# A nanobody against a helical face of a peptidase

A tryptophan sits at one edge of this site on the target, a peptidase, with a valine and two leucines extending a nonpolar strip across the helices. Charged and polar side chains surround the strip. The binder is a 125-residue nanobody (VHH). All the structures here are predictions, and every change in binding is a computational model's judgment of them, with nothing measured.

Target sequence: MWLNESENELRRDLQSVASDLRWSAVELLRIAEQLRLAGNDVDAHAALRLCDLFQGDEQRLAGYAEEVKAKAISRKPHDPPENDKPRRTGA

Starting nanobody: QVQLVETGGGLVQAGGSLRLSCAASGRIFIIVETAWFRQAPGTEREFVALINKNGRALYADSVKGRFVISRDNDKNMAYLQMNSLKSEDTAIYYCGAVVILDDDDDDSDVHYLYWGQGTQVTVSS

Computed backbone of the complex, before any changes:
């Protein structure tokens, strides 16, 4: 059975955030090495711990995306957004 | 402490293949991730590939589809299979590993980064 639009949006959002966490973890690895080379071991260790945490969060979110794809997580259908309505920007 | 040793580098013709290995030794509780970086003369060290403890891999766009990273947790080994090699892949390849040490006095969540000494890969045209 195919996913409804709301479920596809959820799956894609989860995958997108997971991808951001994976690439942020790579950047944290690079930052940690720069901190170590500059003699800042304390911050290097902290950055490496954050790298590990982000990879764990990535795996969790990627797992939820698979559960949506497998229908273990579902979402009620919703009305499509109306393209003609004005959109407001805000904080 | 922890020592990483790369092997498998060498001279290869363009279009050829090499397999790099990274062996980790020491008092290791867990290897959180292993990564390969490379550095060509006159450039900064660049990311190539990473694999975490759950086997999830990530690749730089320049190597995606040509390189495959893998790990063997029982042997504390990581591998980089490099296929369809190009002259621009010529570099010193370094493995790095983020580890939690098997250490009775430190916070068990402290993460350390170790690097190997590097192995030369030269791709001739």
């Amino acid at each position: 059975m195919w996913l409804n639009e709301s479920e596809n949006e959820l799956r894609r959002d989860l995958q997108s955030v997971a991808s951001d966490l994976r690439w942020s973890a790579v950047e944290l690895l690079r930052i940690a090495e720069q901190l170590r080379l500059a003699g800042n071991d304390v911050d290097a260790h902290a950055a490496l711990r954050l790298c590990d945490l982000f990879q764990g969060d990535e795996q969790r979110l990627a797992g939820y995306a698979e559960e949506v794809k497998a229908k273990a997580i579902s979402r009620k259908p919703h009305d499509p957004p109306e393209n003609d309505k004005p959109r407001r920007t805000g904080a | 402490q922890v020592q990483l040793v790369e092997t498998g580098g060498g001279l290869v013709q363009a279009g050829g293949s090499l397999r790099l290995s990274c062996a980790a030794s020491g008092r290791i509780f867990i290897i959180v991730e292993t990564a390969w970086f490379r550095q060509a003369p006159g450039t900064e060290r660049e990311f190539v590939a990473l694999i975490n403890k759950n086997g999830r891999a990530l690749y730089a766009d320049s190597v995606k589809g040509r390189f495959v990273i893998s790990r063997d947790n029982d042997k504390n080994m990581a591998y980089l299979q490099m296929n369809s090699l190009k002259s621009e892949d010529t570099a010193i390849y370094y493995c790095g590993a983020v580890v939690i040490l098997d250490d009775d006095d430190d916070d068990s969540d402290v993460h350390y980064l170790y690097w190997g000494q590097g192995t030369q890969v030269t791709v001739s045209s």

Numbering runs sequentially along each chain, so it differs from standard antibody schemes. Substitutions are always in the binder, and each variant is built on and compared with the baseline, meaning the best design up to that point.

## The strip around target V26 and L29

The first variant is L113->W. In CDR3, binder L113 rests against target L29, E33 and L48. By the score, the variant is far inferior. The model cannot place it on the target with confidence, so there are no new contacts to read. A plausible explanation is that a space suited to leucine cannot take an indole ring.

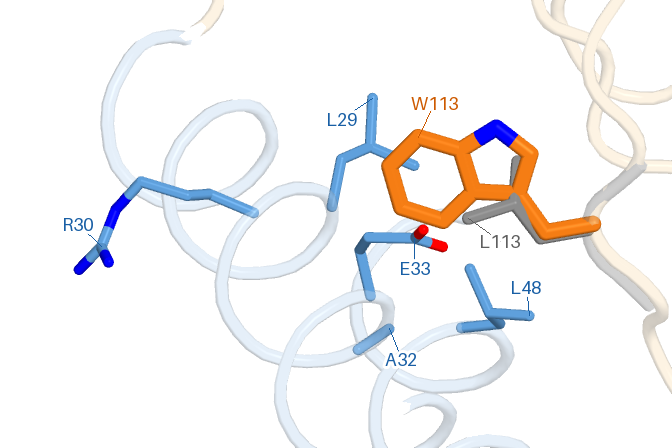
L113->W beside target L29, R30, A32, E33 and L48, with the old side chain in gray, the new one in orange and target residues in blue. Throughout, dashed lines are the polar contacts of just the one model drawn; the discussion ignores those that don't recur across predictions.

L50->Q changes a CDR2 leucine that only grazes target V26, L29 and Q55. The result is about level with the baseline, and leucine stays. The glutamine brushes target R22 and V26 just as lightly. Neither side chain engages much, which may be why a polar group of similar size makes so little difference.

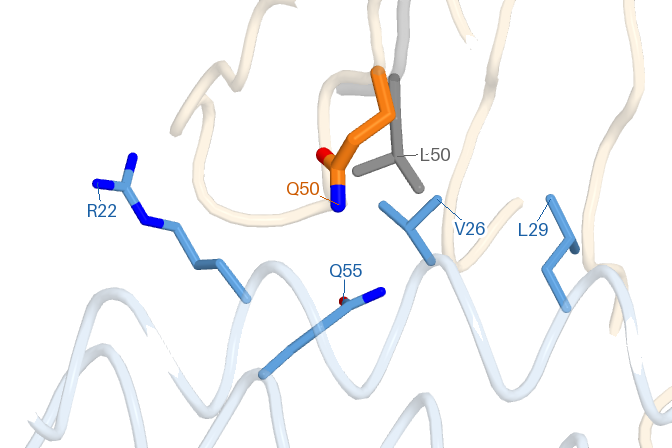
L50->Q with target R22, V26, L29 and Q55.

L58->R + L113->F alters both ends of the strip: binder L58 lies on target R22, W23 and V26, and binder L113 on target L29, E33 and L48. This pair is inferior by a wide margin and yields no reliable binding mode. The arginine could be repelled by target R22, or the phenylalanine could be too bulky, as suspected for tryptophan. With both changed together, the blame cannot be assigned.

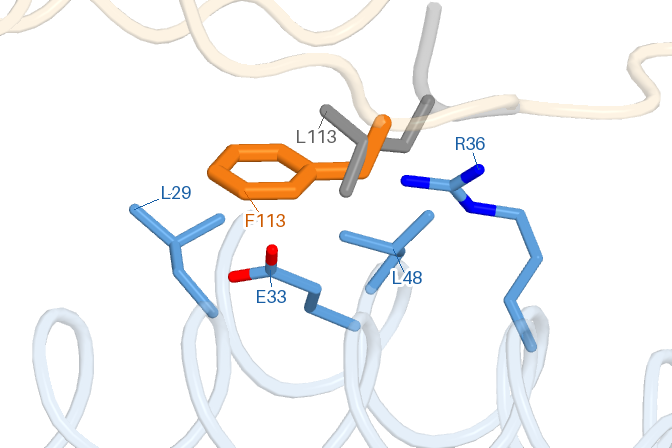
L113->F with target L29, E33, R36 and L48.

## Binder contacts near target R22 and D52

L58->Y replaces that same leucine on target R22, W23 and V26, this time alone. The variant is far superior by the score and becomes the baseline. Binder Y58 keeps the contact with target R22, trades W23 and V26 for Q55 and E58, and forms a hydrogen bond to E58.

Tyrosine probably suits this polar edge because its ring can lie against long side chains while its hydroxyl reaches a carboxylate. The gain comes despite two losses elsewhere: binder N54 no longer packs against target Q59, nor binder H111 against target D52.

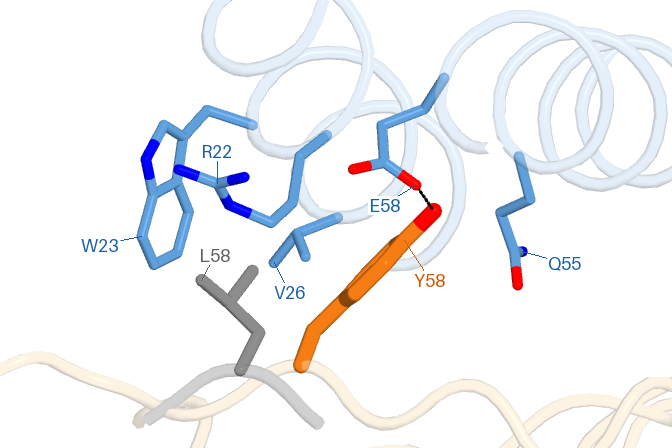
L58->Y with target R22, W23, V26, Q55 and E58.

Next is Y59->M + H111->F. Binder Y59 has only a glancing contact with target W23. Binder H111 leans on target L48 and R49, hydrogen bonds to D52, and makes a backbone hydrogen bond to H45. The score rates the pair superior, and both substitutions carry forward.

Binder M59 is as marginal at W23 as the tyrosine. Binder F111 keeps the backbone bond and the L48 and R49 contacts, and packs against D52 in place of hydrogen bonding to it. A nonpolar ring may fit better over the leucine and the arginine's aliphatic stem. That makes F111 the likelier contributor, although neither substitution is tested alone.

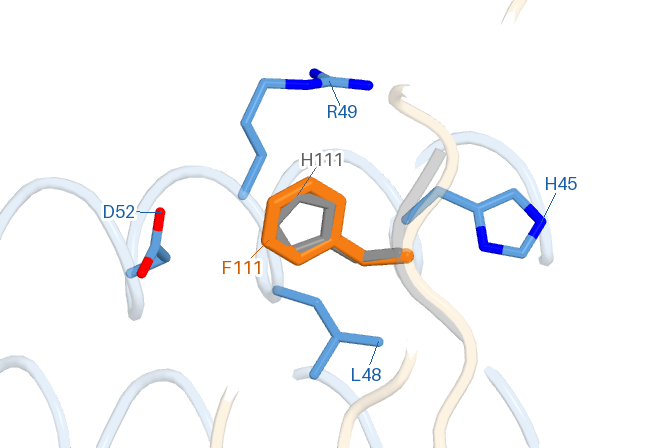
H111->F with target H45, L48, R49 and D52.

## Along CDR2 and CDR3

N52->S shortens a CDR2 residue that hydrogen bonds to target Q55. It comes out far inferior to the baseline. The serine loses the bond and hardly reaches Q55. Serine can form hydrogen bonds too, so the likely problem is geometry: asparagine holds its amide at a distance that the shorter side chain cannot match.

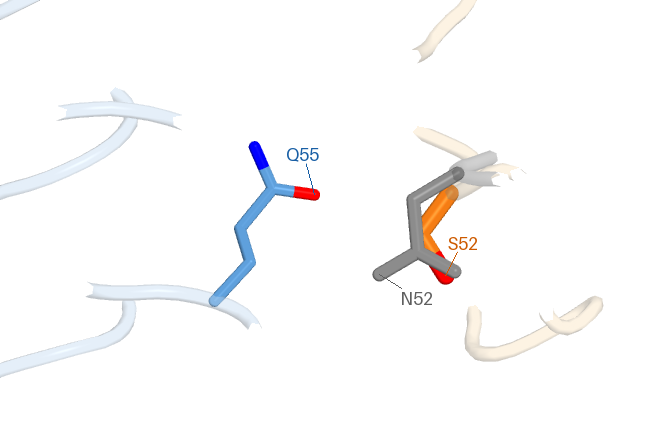
N52->S with target Q55.

A57->T + S108->D involves two binder residues with no consistent target contact in the current baseline. The score is essentially unchanged, and neither substitution is kept. The new threonine and aspartate also stay clear of the target, so the added branch and charge presumably have little to act on.

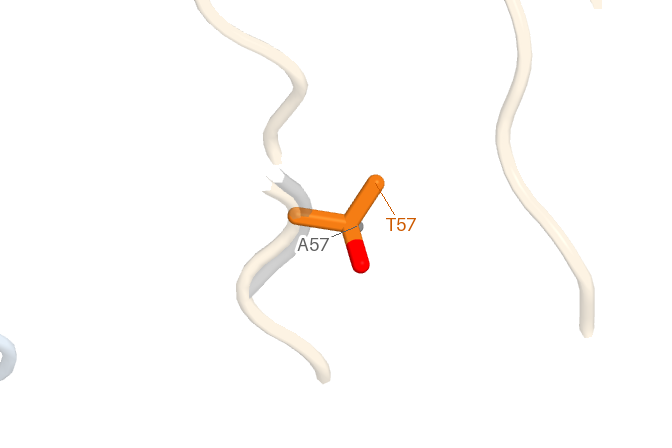
A57->T, with no target residue near enough to be drawn.

D109->A removes a CDR3 carboxylate that just skims target R49. Here the score shows no real difference, and the baseline stands. Alanine makes no lasting contact. An aspartate near an arginine can look important, but this fleeting encounter seems to contribute little.

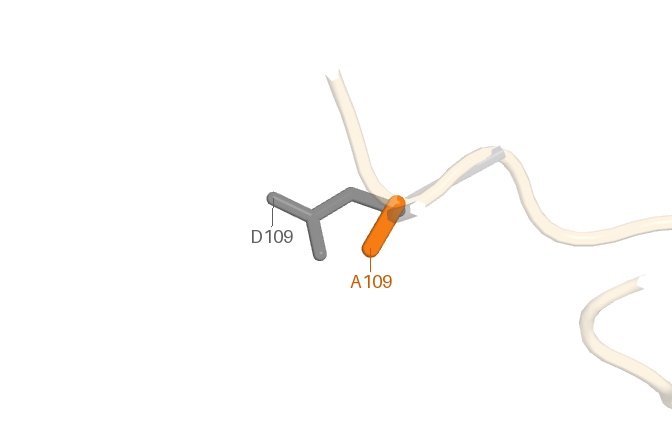
D109->A, with no target residue within drawing range.

Y112->F takes the hydroxyl off a binder ring that sits against target H45. The variant is on a par with the baseline, which keeps its tyrosine. Phenylalanine meets H45 as well, suggesting that the ring supplies the contact and the hydroxyl is dispensable.

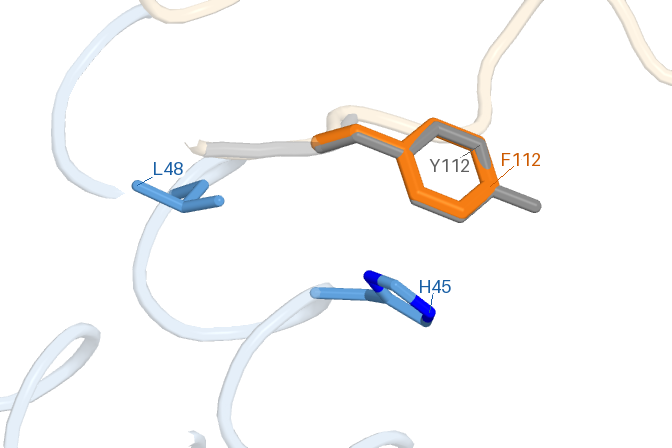
Y112->F with target H45 and L48.

L50->A + Y112->K changes binder L50, now lightly touching target L29 and Q55, along with the ring on target H45. By the score it is much inferior, and the predicted complex is too uncertain to interpret. Lysine gives up the ring and adds a positive charge, while alanine may leave a gap that glutamine would fill. Either could be responsible, so the earlier neutral results do not show that these positions accept anything.

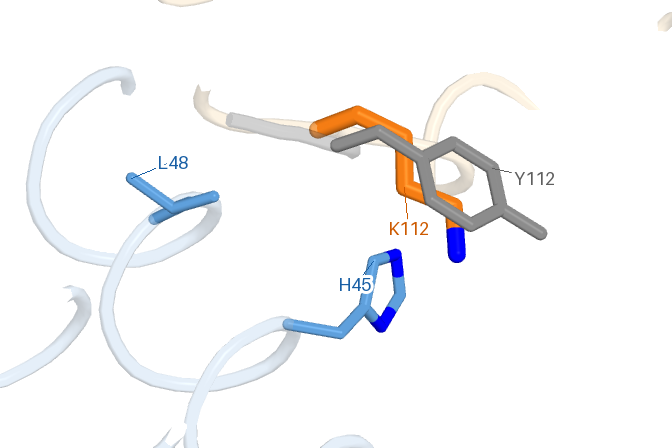
Y112->K with target H45 and L48.

## The polar stretch from target D52 to Q59

E33->Y + N52->E replaces two binder residues that each hydrogen bond to target Q55. This E33 is the binder's own, in CDR1, and is distinct from target E33. The combination proves far inferior.

Binder Y33 packs against target L29, C51 and Q55, while binder E52 only brushes Q55 and Q59, so both hydrogen bonds are gone. Neighbors suffer too: binder V32 loses its contact with target D52, binder K53 its salt bridge to D52, and binder N54 its hydrogen bond to Q59. The spread of losses suggests that the loops shift. Losing N52 is costly in the serine variant, so the tyrosine need not be the cause.

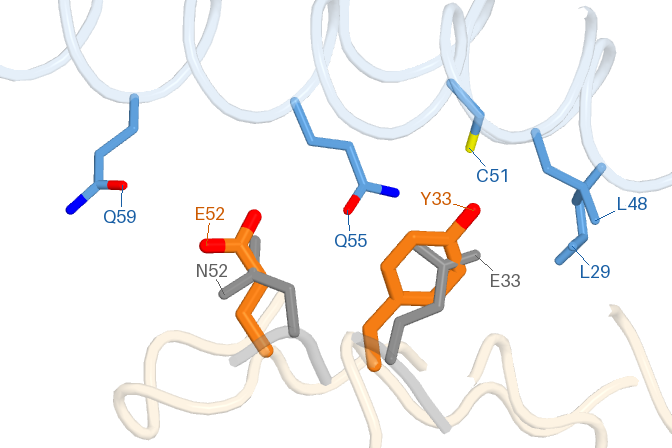
E33->Y + N52->E with target L29, L48, C51, Q55 and Q59.

K53->H changes the binder lysine that forms the salt bridge with target D52. The score marks it as far inferior, and no dependable pose emerges. Histidine is shorter and mostly uncharged at neutral pH, so it probably cannot maintain the ion pair. As a lone substitution, this is good evidence that the lysine matters to the predicted binding.

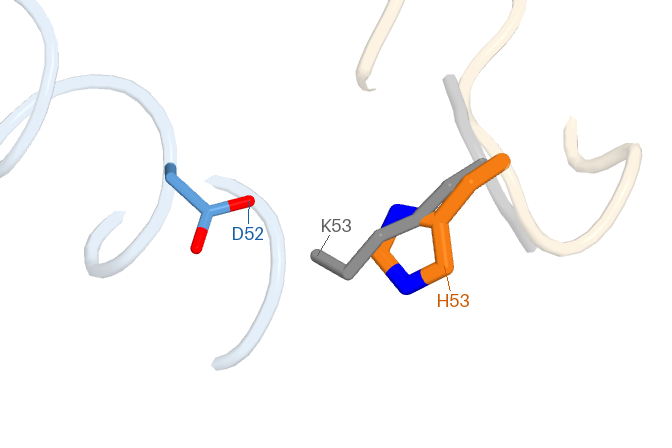
K53->H with target D52.

Y58->L + Y112->V restores the original leucine and alters CDR3. Binder Y58 lies against target R22, Q55 and E58, hydrogen bonding to the last, and binder Y112 contacts target H45. The variant is far inferior by the score, with no trustworthy placement. Undoing the favorable tyrosine presumably costs something. However, the starting design has a defined pose with L58, so losing the ring at 112 may add to the damage.

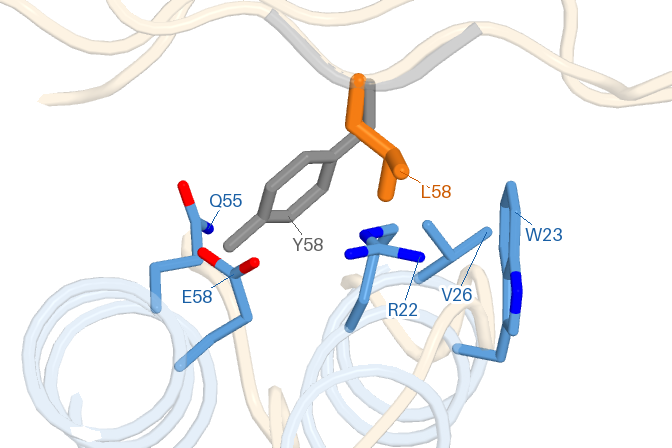
Y58->L, with the variant laid onto the earlier design's pose, beside target R22, W23, V26, Q55 and E58.

In L50->F + R56->E, the leucine again has only faint contact with target L29 and Q55. Binder R56 packs against target E58 and Q59 and forms a salt bridge to E58, though it also sits near the like charge of target R22. This variant is heavily inferior, and the model settles on no clear complex. Reversing the charge might relieve repulsion from R22, but it would also set a carboxylate against E58. Crowding by the phenylalanine is another possible cause.

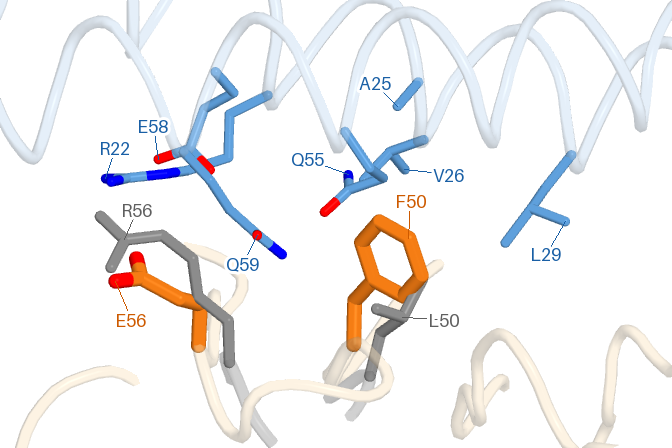
L50->F + R56->E with target R22, A25, V26, L29, Q55, E58 and Q59.

## CDR1 beside target C51

E33->M changes only the binder glutamate that hydrogen bonds to target Q55. It is superior by the score and is adopted as the baseline. Methionine gives up the bond but packs against target C51, D52 and Q55. Its flexible, nonpolar chain probably fits well beside the cysteine, and it removes a negative charge from the vicinity of D52. Two hydrogen bonds to the same Q55 can thus differ in value: this one is replaceable, whereas the one from binder N52 appears not to be.

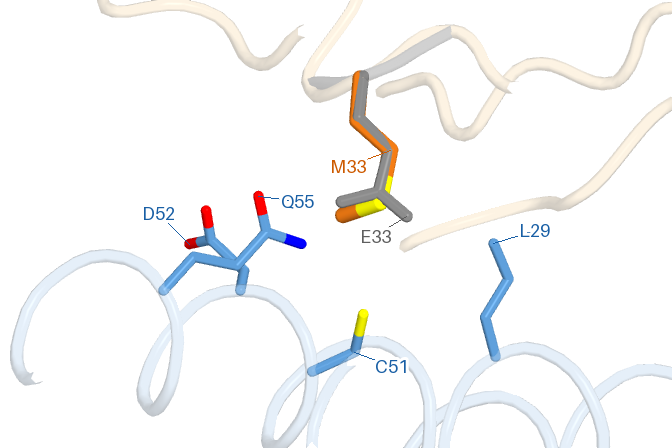
E33->M with target L29, C51, D52 and Q55.

M33->W + V110->T swaps that methionine, lying on target C51, D52 and Q55, and a CDR3 valine lying on target H45. The score puts the variant far below the baseline. Binder T110 still contacts H45, while binder W33 reaches target L29, L48 and C51 and leaves D52 and Q55. Like the earlier tyrosine, the ring turns toward L29 and may be too large here. Both aromatics come with a second substitution, however, and a cost from the more polar threonine cannot be excluded.

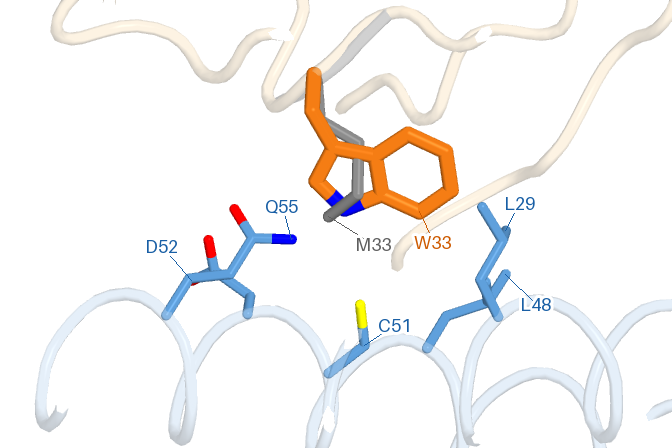
M33->W with target L29, L48, C51, D52 and Q55.

## The assembled interface

The best design overall carries E33->M + L58->Y + Y59->M + H111->F. It is far superior to the starting nanobody in predicted binding, and its modelled interface is a confident one.

Final nanobody: QVQLVETGGGLVQAGGSLRLSCAASGRIFIIVMTAWFRQAPGTEREFVALINKNGRAYMADSVKGRFVISRDNDKNMAYLQMNSLKSEDTAIYYCGAVVILDDDDDDSDVFYLYWGQGTQVTVSS

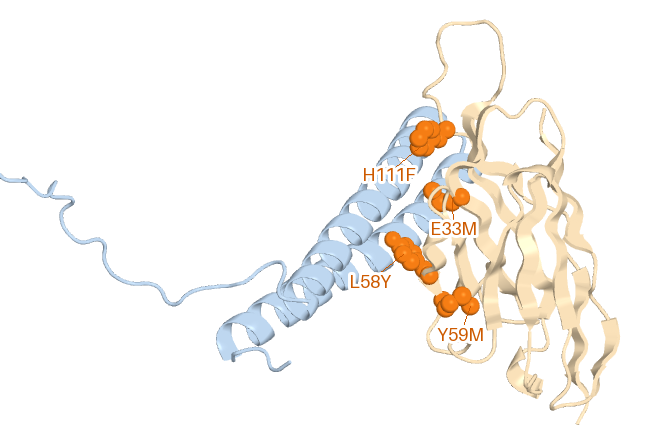
The whole final complex, with the target in pale blue, the binder in pale orange and side chains that differ from the start as orange spheres.

## What this target wants from a binder

On the nonpolar strip, the predictions favor close packing without extra bulk. Binder F47 covers target W23 and V26, F37 covers L29, and V98 meets L48, while W115 hydrogen bonds to target E33, though none of these is varied. Leucine is preferred at binder 113. Phenylalanine at 111 lies over target L48, R49 and D52, and either tyrosine or phenylalanine at 112 serves against target H45.

On the polar stretch, they favor specific partners: binder K53 for target D52, N52 for target Q55, and Y58 for target R22 and E58, with R56 and N54 retained at target E58 and Q59. Beside target C51, flexible methionine is the preferred residue at binder 33.

The clearest things to avoid are tryptophan at binder 113, serine at 52 and histidine at 53. Large aromatics at 33, a negative charge at 56 and loss of the ring at 112 are also suspect, but only on evidence from paired substitutions. The changes tried at binder 57, 108 and 109, which have little or no target contact, leave predicted binding about where it is.